Interviewer: The target is an HPt domain-containing protein from Gammaproteobacteria: MECDNQGAHVTELPVFDPQEALRVTGNRAAIATHLLGLFLNELPEARLVITDLAADGEREALRARVHKLAGSAMYCGAVRLLAASRALEAAIEDGAADVDIETGTRSVLDEIGRFIAAAPKMPG

The starting design is an 87-residue minibinder: SEEEEEERLERQIRELRFLMKLYEDELEEVKRRREEEEEEEEDEEGREERRDLDAQIEQLRRFIAYLRDRLEDREEKLERVLRRMGQ

The two are predicted to dock like this:
Amino acid sequence: MECDNQGAHVTELPVFDPQEALRVTGNRAAIATHLLGLFLNELPEARLVITDLAADGEREALRARVHKLAGSAMYCGAVRLLAASRALEAAIEDGAADVDIETGTRSVLDEIGRFIAAAPKMPG
Amino acid sequence: SEEEEEERLERQIRELRFLMKLYEDELEEVKRRREEEEEEEEDEEGREERRDLDAQIEQLRRFIAYLRDRLEDREEKLERVLRRMGQ
Repeated sequence: MECDNQGAHVTELPVFDPQEALRVTGNRAAIATHLLGLFLNELPEARLVITDLAADGEREALRARVHKLAGSAMYCGAVRLLAASRALEAAIEDGAADVDIETGTRSVLDEIGRFIAAAPKMPG
Repeated sequence: SEEEEEERLERQIRELRFLMKLYEDELEEVKRRREEEEEEEEDEEGREERRDLDAQIEQLRRFIAYLRDRLEDREEKLERVLRRMGQ
């Protein structure tokens, strides 16, 4: 009963989870800050490349690029983007229909935009 | 500008190489501790410690692989920038 009102659980993930970014670097906040900077620097290009690959129907290239993105998102605490990236990668691997790939791609692109707009920093 | 991008990439490459060395040294330290634990304890505490060290080794290997991928990406980008600049 009470769980019925929590149907928006996926939207409750934070854009950035700083404890996760700390954990993966072994509690080295300066290193996590550096990796965030590298990630934020690469996201505008990732957005363009993913957009182009999806538009061109390049399914395996799209999967590979999203796989790479998921790896970076994981180490940067980008937990919403990680979830979207994993979902899209899995859909491509499972041979999902075009509409599902388009939906997943939109989700990944939206989450890239959210992370860029948030421009997160490690708590200091 | 292409010059600014070159400088940024070169700095990022140096920083990534430094991080890789740092975590590679940590991996070797954890591996040494794991080897020592294999020789000393047969009880549950020893087995748990070895499992913990094995998990740390796996996490470090994955993280180093991630750093290496980021480094290779930057090296490829730098090569393209230098070709555009005629170097």

How does it sit?

Designer: Its first helix lies along target Thr25, Arg28, Ile31, His34 and Leu38. Its second covers target Leu35 and Tyr75, then meets the charged Glu42, Glu45 and Lys68. All structures and binding outcomes here are computed, not measured.

Interviewer: Take binder edits Leu19→Tyr, Leu22→Ile and Glu26→Asp. The leucines contact target Ile31, Leu22 only faintly, and Glu26 pairs with target Arg28. Would this mutant outcompete the start?

Designer: Plausibly yes, so all three carry forward. Tyr19 keeps Ile31 and adds a hydrogen bond to target His34, Ile22 rests against Arg28, and Asp26 retains the salt bridge. The broader contact may help, though no edit is isolated.

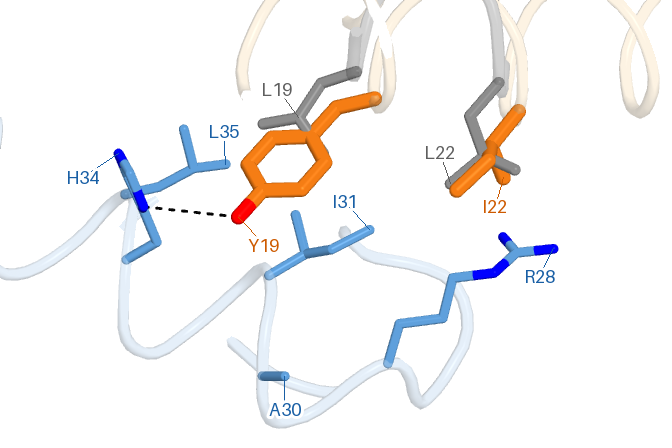
Leu19→Tyr and Leu22→Ile near target Arg28, Ile31 and His34, with old side chains gray, new ones orange and target residues blue. Only one of the repeated predictions is pictured each time, with dashes for its possible hydrogen bonds; a bond that most other predictions lack is treated as absent in the text.

Interviewer: Binder Tyr23 hydrogen-bonds to target Thr25's backbone and lies against Thr25, Arg28 and Ile31. Would Tyr23→Gln compromise the hold?

Designer: Yes, likely severely. Glutamine only grazes Arg28 and Ile31, and the backbone bond goes. It probably lacks the ring's reach and surface.

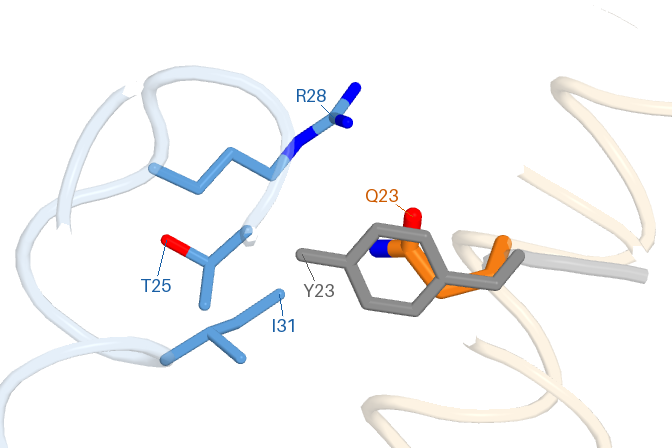
Tyr23→Gln beside target Thr25, Arg28 and Ile31.

Interviewer: Say whether Tyr23→Leu, Tyr66→Phe and Leu67→Asn raise binding. Tyr23 sits at target Thr25, Tyr66 at target Ser72 and Tyr75, and Leu67 at target Leu35.

Designer: They don't; predicted binding falls sharply, with no reliable placement. Losing Tyr23 again is a suspect, as is putting polar asparagine against leucine.

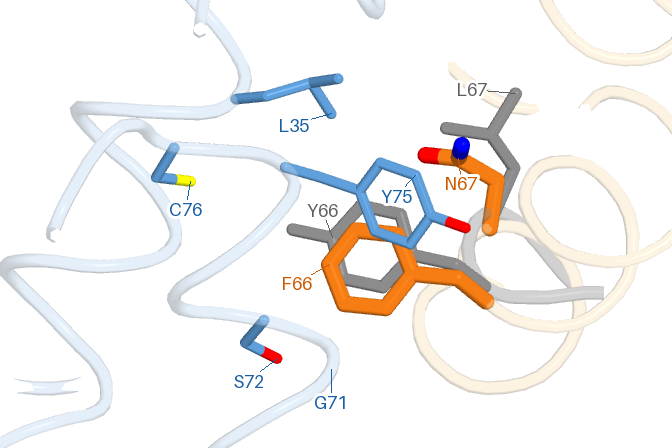
Tyr66→Phe and Leu67→Asn, overlaid on the earlier pose, near target Leu35, Ser72 and Tyr75.

Interviewer: Binder Gln12 touches target Leu38, and Lys77 now just brushes target Glu45. Would ordering Gln12→Thr with Lys77→Arg give me a better binder?

Designer: Yes, a better predicted binder, and both edits stay. Thr12 keeps the Leu38 contact, while Arg77 forms a salt bridge with Glu45. Arginine's reach may help, but the credit can't be divided.

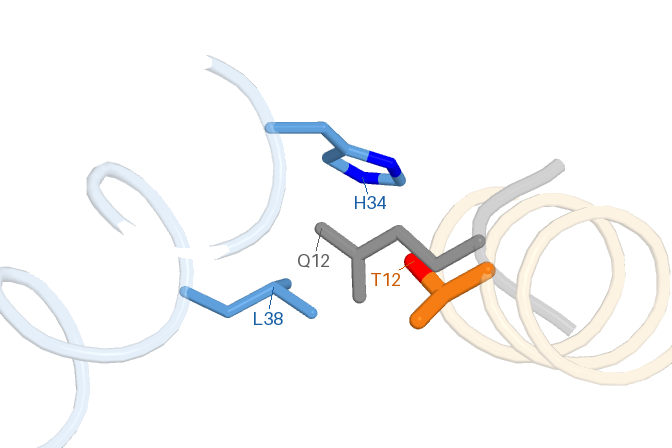
Gln12→Thr near target His34 and Leu38.

Interviewer: Binder Phe63 nestles against target Thr25, Leu35 and Tyr75. Would Phe63→Leu outcompete the best design so far?

Designer: No, it would plausibly lose. Leucine keeps Thr25 and Tyr75 but misses Leu35, and binder Tyr19 loses its hydrogen bond. The smaller side chain probably underfills this spot.

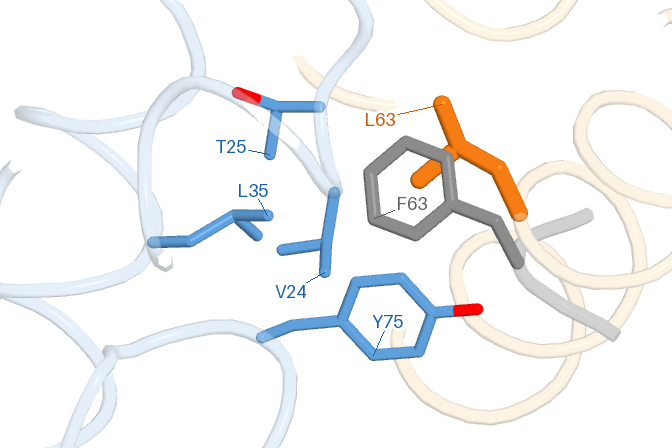
Phe63→Leu among target Thr25, Leu35 and Tyr75.

Interviewer: Would Tyr66→Phe alone, at the binder's contact with target Ser72 and Tyr75, compromise the hold?

Designer: Unlikely; the hold probably stays the same, and tyrosine remains. Phenylalanine keeps both contacts and adds target Gly71, suggesting the hydroxyl is dispensable.

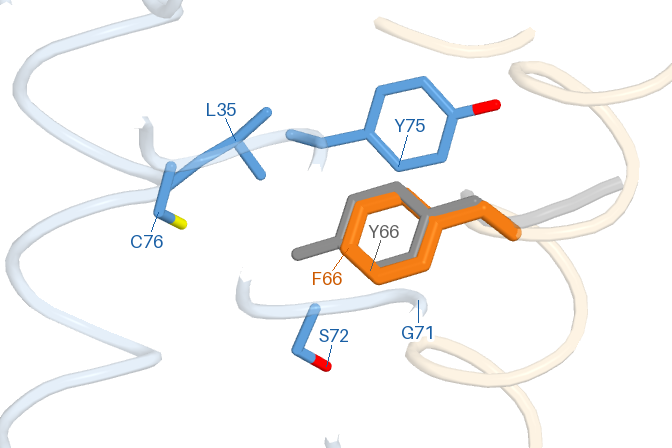
Tyr66→Phe beside target Gly71, Ser72 and Tyr75.

Interviewer: Say whether Tyr66→Asn, facing those same residues, raises binding.

Designer: It doesn't; predicted binding is far lower, and the binder finds no convincing position. A small polar group apparently can't replace the ring.

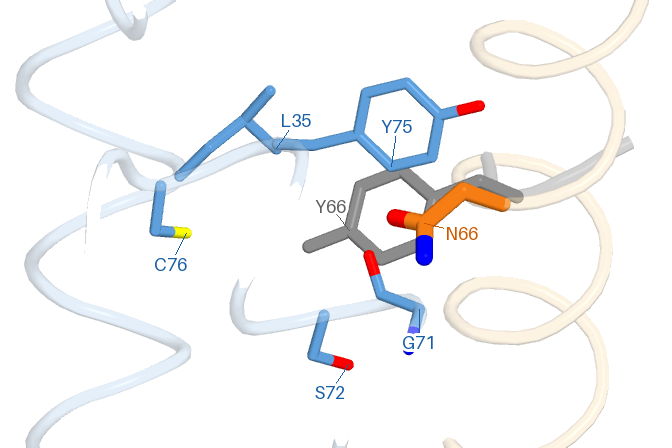
Tyr66→Asn, overlaid on the earlier pose, near target Ser72 and Tyr75.

Interviewer: Binder Gln59 hydrogen-bonds to target Arg23, and Arg77 pairs with target Glu45. Would ordering Gln59→Lys with Arg77→Met get me a better binder?

Designer: No, a predicted equivalent, so neither is kept. Lys59 puts positive charge near Arg23 and Met77 has no steady partner, but binder Asp73 gains a salt bridge to target Lys68, perhaps compensating.

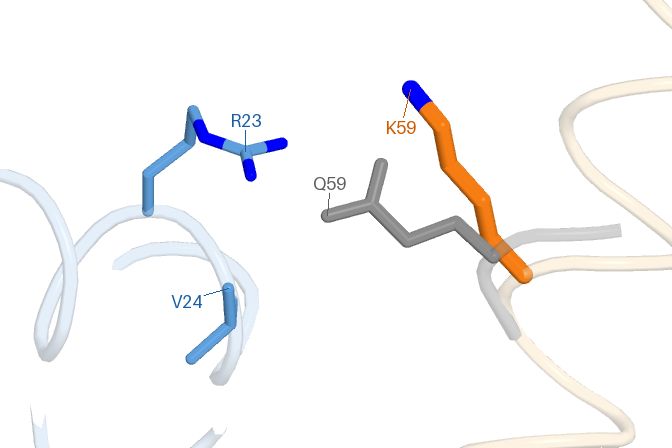
Gln59→Lys near target Arg23 and Val24.

Interviewer: Binder Tyr19 bonds to target His34, and Tyr23 to target Thr25. Would Tyr19→Trp with Tyr23→Trp outcompete the best design so far?

Designer: No, it would plausibly lose badly. The docking becomes uncertain. Tryptophans may be too bulky here, and they lack those hydroxyls.

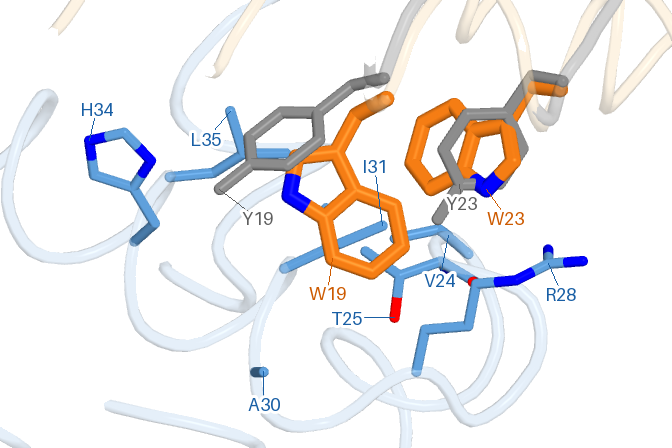
Tyr19→Trp and Tyr23→Trp, overlaid on the earlier pose, near target Thr25, Ile31 and His34.

Interviewer: Would Ile22→Tyr with Phe63→Tyr compromise the hold? Ile22 leans on target Arg28, and Phe63 on target Thr25, Leu35 and Tyr75.

Designer: Yes, likely by a lot. No dependable arrangement emerges. A hydroxyl at 63 may be hard to bury, or a ring at 22 may crowd the interface.

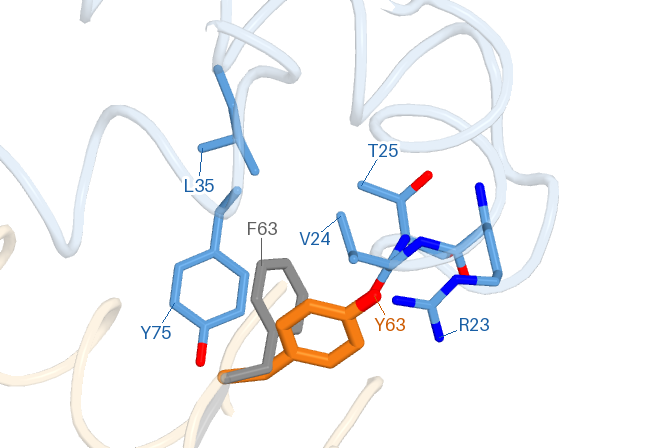
Phe63→Tyr, overlaid on the earlier pose, near target Thr25, Leu35 and Tyr75.

Interviewer: Say whether Tyr19→Phe, Tyr23→Phe and Phe63→Trp raise binding. The tyrosines bond to target His34 and Thr25, and Phe63 reaches target Leu35.

Designer: They don't; predicted binding drops steeply, and the placement is doubtful. The hydrogen-bonding hydroxyls vanish while position 63 grows, and either change could be responsible.

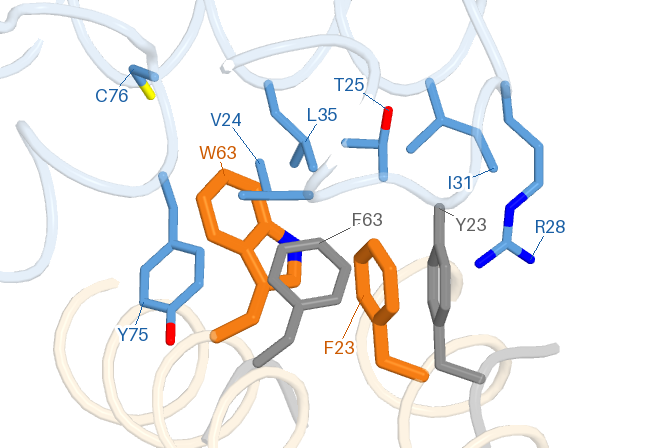
Phe63→Trp and Tyr23→Phe near target Thr25, Ile31, Leu35 and Tyr75.

Interviewer: Would ordering Tyr19→Ala, Asp26→Ile and Tyr66→Gln give me a better binder? The old residues meet target His34, Arg28 and Tyr75, respectively.

Designer: No, a much worse one is expected, with no clear binding mode. Two rings and a charge partner disappear. Judging by asparagine at 66, losing that ring might suffice.

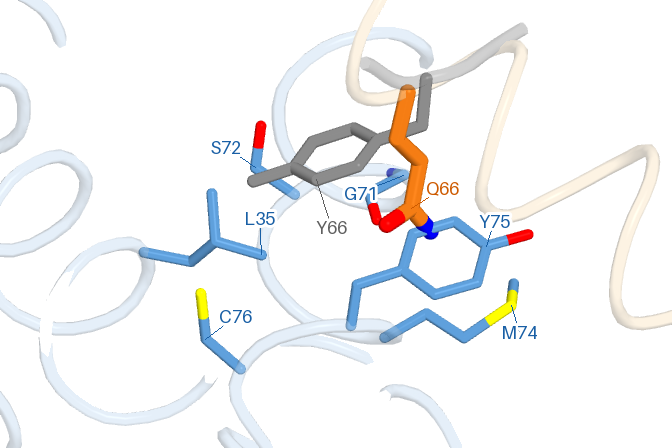
Tyr66→Gln, overlaid on the earlier pose, near target Ser72 and Tyr75.

Interviewer: Binder Glu15 and Tyr19 hydrogen-bond to target His34, and Arg77 pairs with target Glu45. Would Glu15→Met, Tyr19→Trp and Arg77→Asn outcompete the best design so far?

Designer: No, plausibly it would trail far behind. The modelled complex is unreliable. Replacing both His34 partners seems the likelier cause, since methionine at 77 appears tolerable.

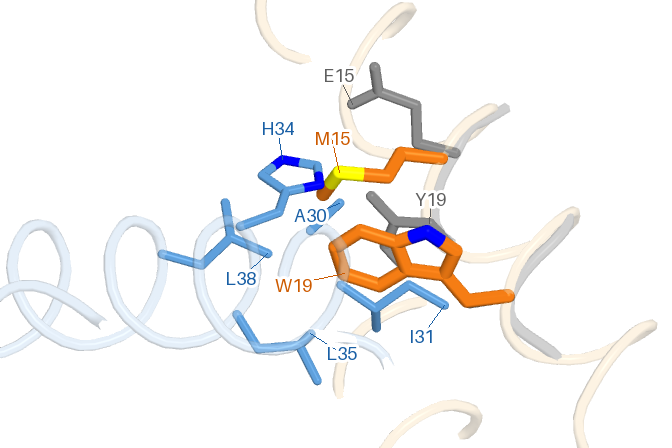
Tyr19→Trp and Glu15→Met, overlaid on the earlier pose, near target Ile31, His34 and Leu38.

Interviewer: Would Phe63→Trp, Asp69→Gly and Arg70→Ala compromise the hold? Phe63 touches target Leu35, Asp69 skims target Lys68, and Arg70 pairs with target Glu42 near Lys68.

Designer: Yes, likely heavily. The binder has no settled orientation. Tryptophan may overfill its site, and glycine may loosen the helix.

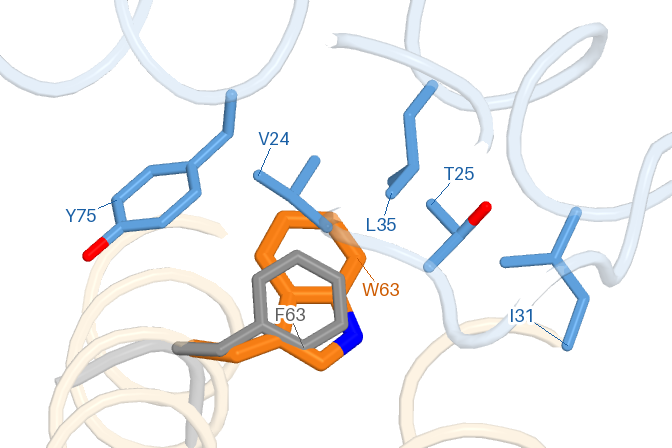
Phe63→Trp, overlaid on the earlier pose, near target Thr25, Leu35 and Tyr75.

Interviewer: Say whether Tyr19→Thr, Gln59→Gly and Arg70→Leu raise binding. The old residues engage target His34, Arg23 and Glu42, respectively.

Designer: They don't; predicted binding is flat, so the set isn't adopted. Thr19 keeps target Ile31 but loses His34, Gly59 grazes target Tyr75, and Leu70 brushes target Leu35 and Leu38. Lost hydrogen bonds may be offset by removing Arg70's repulsion with target Lys68.

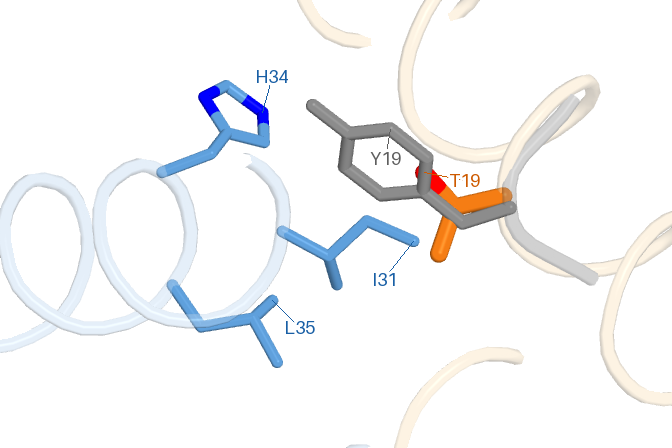
Tyr19→Thr near target Ile31, His34 and Leu35.

Interviewer: Would ordering Arg70→Leu alone, replacing that residue between target Glu42 and Lys68, give me a better binder?

Designer: Yes, a better predicted binder, and the edit stays. Leucine only lightly touches target Leu35 and Leu38, so the gain probably comes from electrostatics: the repulsion with Lys68 goes, and binder Arg77 takes up Glu42. This suggests Tyr19→Thr and Gln59→Gly together cancel that gain in the previous mutant.

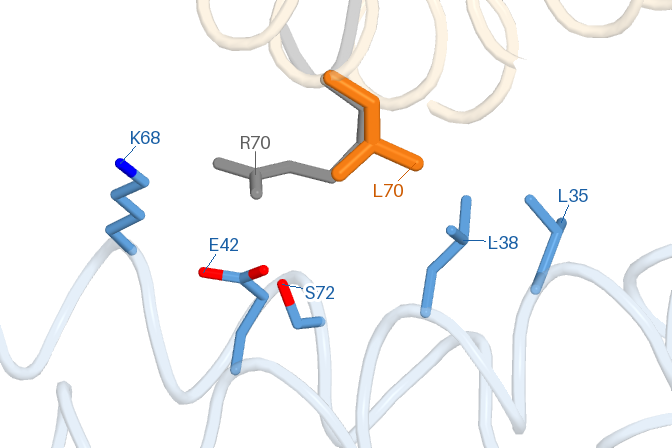
Arg70→Leu among target Leu35, Leu38, Glu42 and Lys68.

Interviewer: Which design comes out best overall?

Designer: That one, carrying Gln12→Thr, Leu19→Tyr, Leu22→Ile, Glu26→Asp, Arg70→Leu and Lys77→Arg. It is predicted to bind far better than the start, with a confidently modelled interface: SEEEEEERLERTIRELRFYMKIYEDDLEEVKRRREEEEEEEEDEEGREERRDLDAQIEQLRRFIAYLRDLLEDREERLERVLRRMGQ

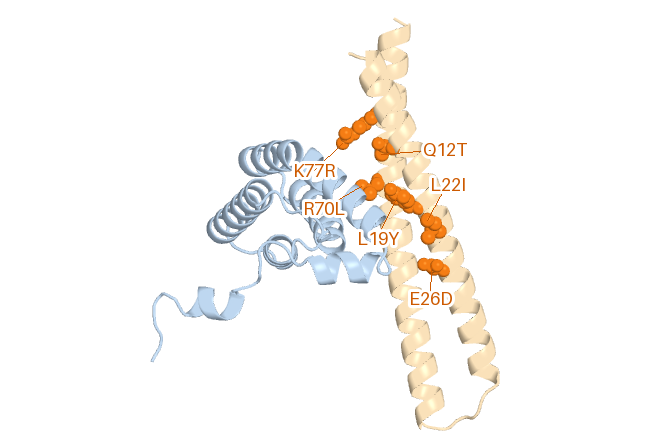
The final complex, target pale blue and binder pale orange, with side chains that differ from the start as orange spheres.

Interviewer: What does this target want from a binder?

Designer: The predictions favor an aromatic core: tyrosine at binder position 23 reaching target Thr25's backbone, phenylalanine at 63 against target Leu35 and Tyr75, and either ring at 66 over target Ser72 and Tyr75. With less certainty, they favor Glu15 and Tyr19 bonding to target His34, and Leu67 against Leu35.

At the edges, the preferred design sets an acid at 26 against target Arg28 and arginines at 74 and 77 against target Glu42, with leucine rather than arginine at 70, near target Lys68. The predictions argue against shrinking the core rings or swapping them for polar amides. Tryptophan at 19, 23 or 63 also looks risky, though it appears only alongside other edits.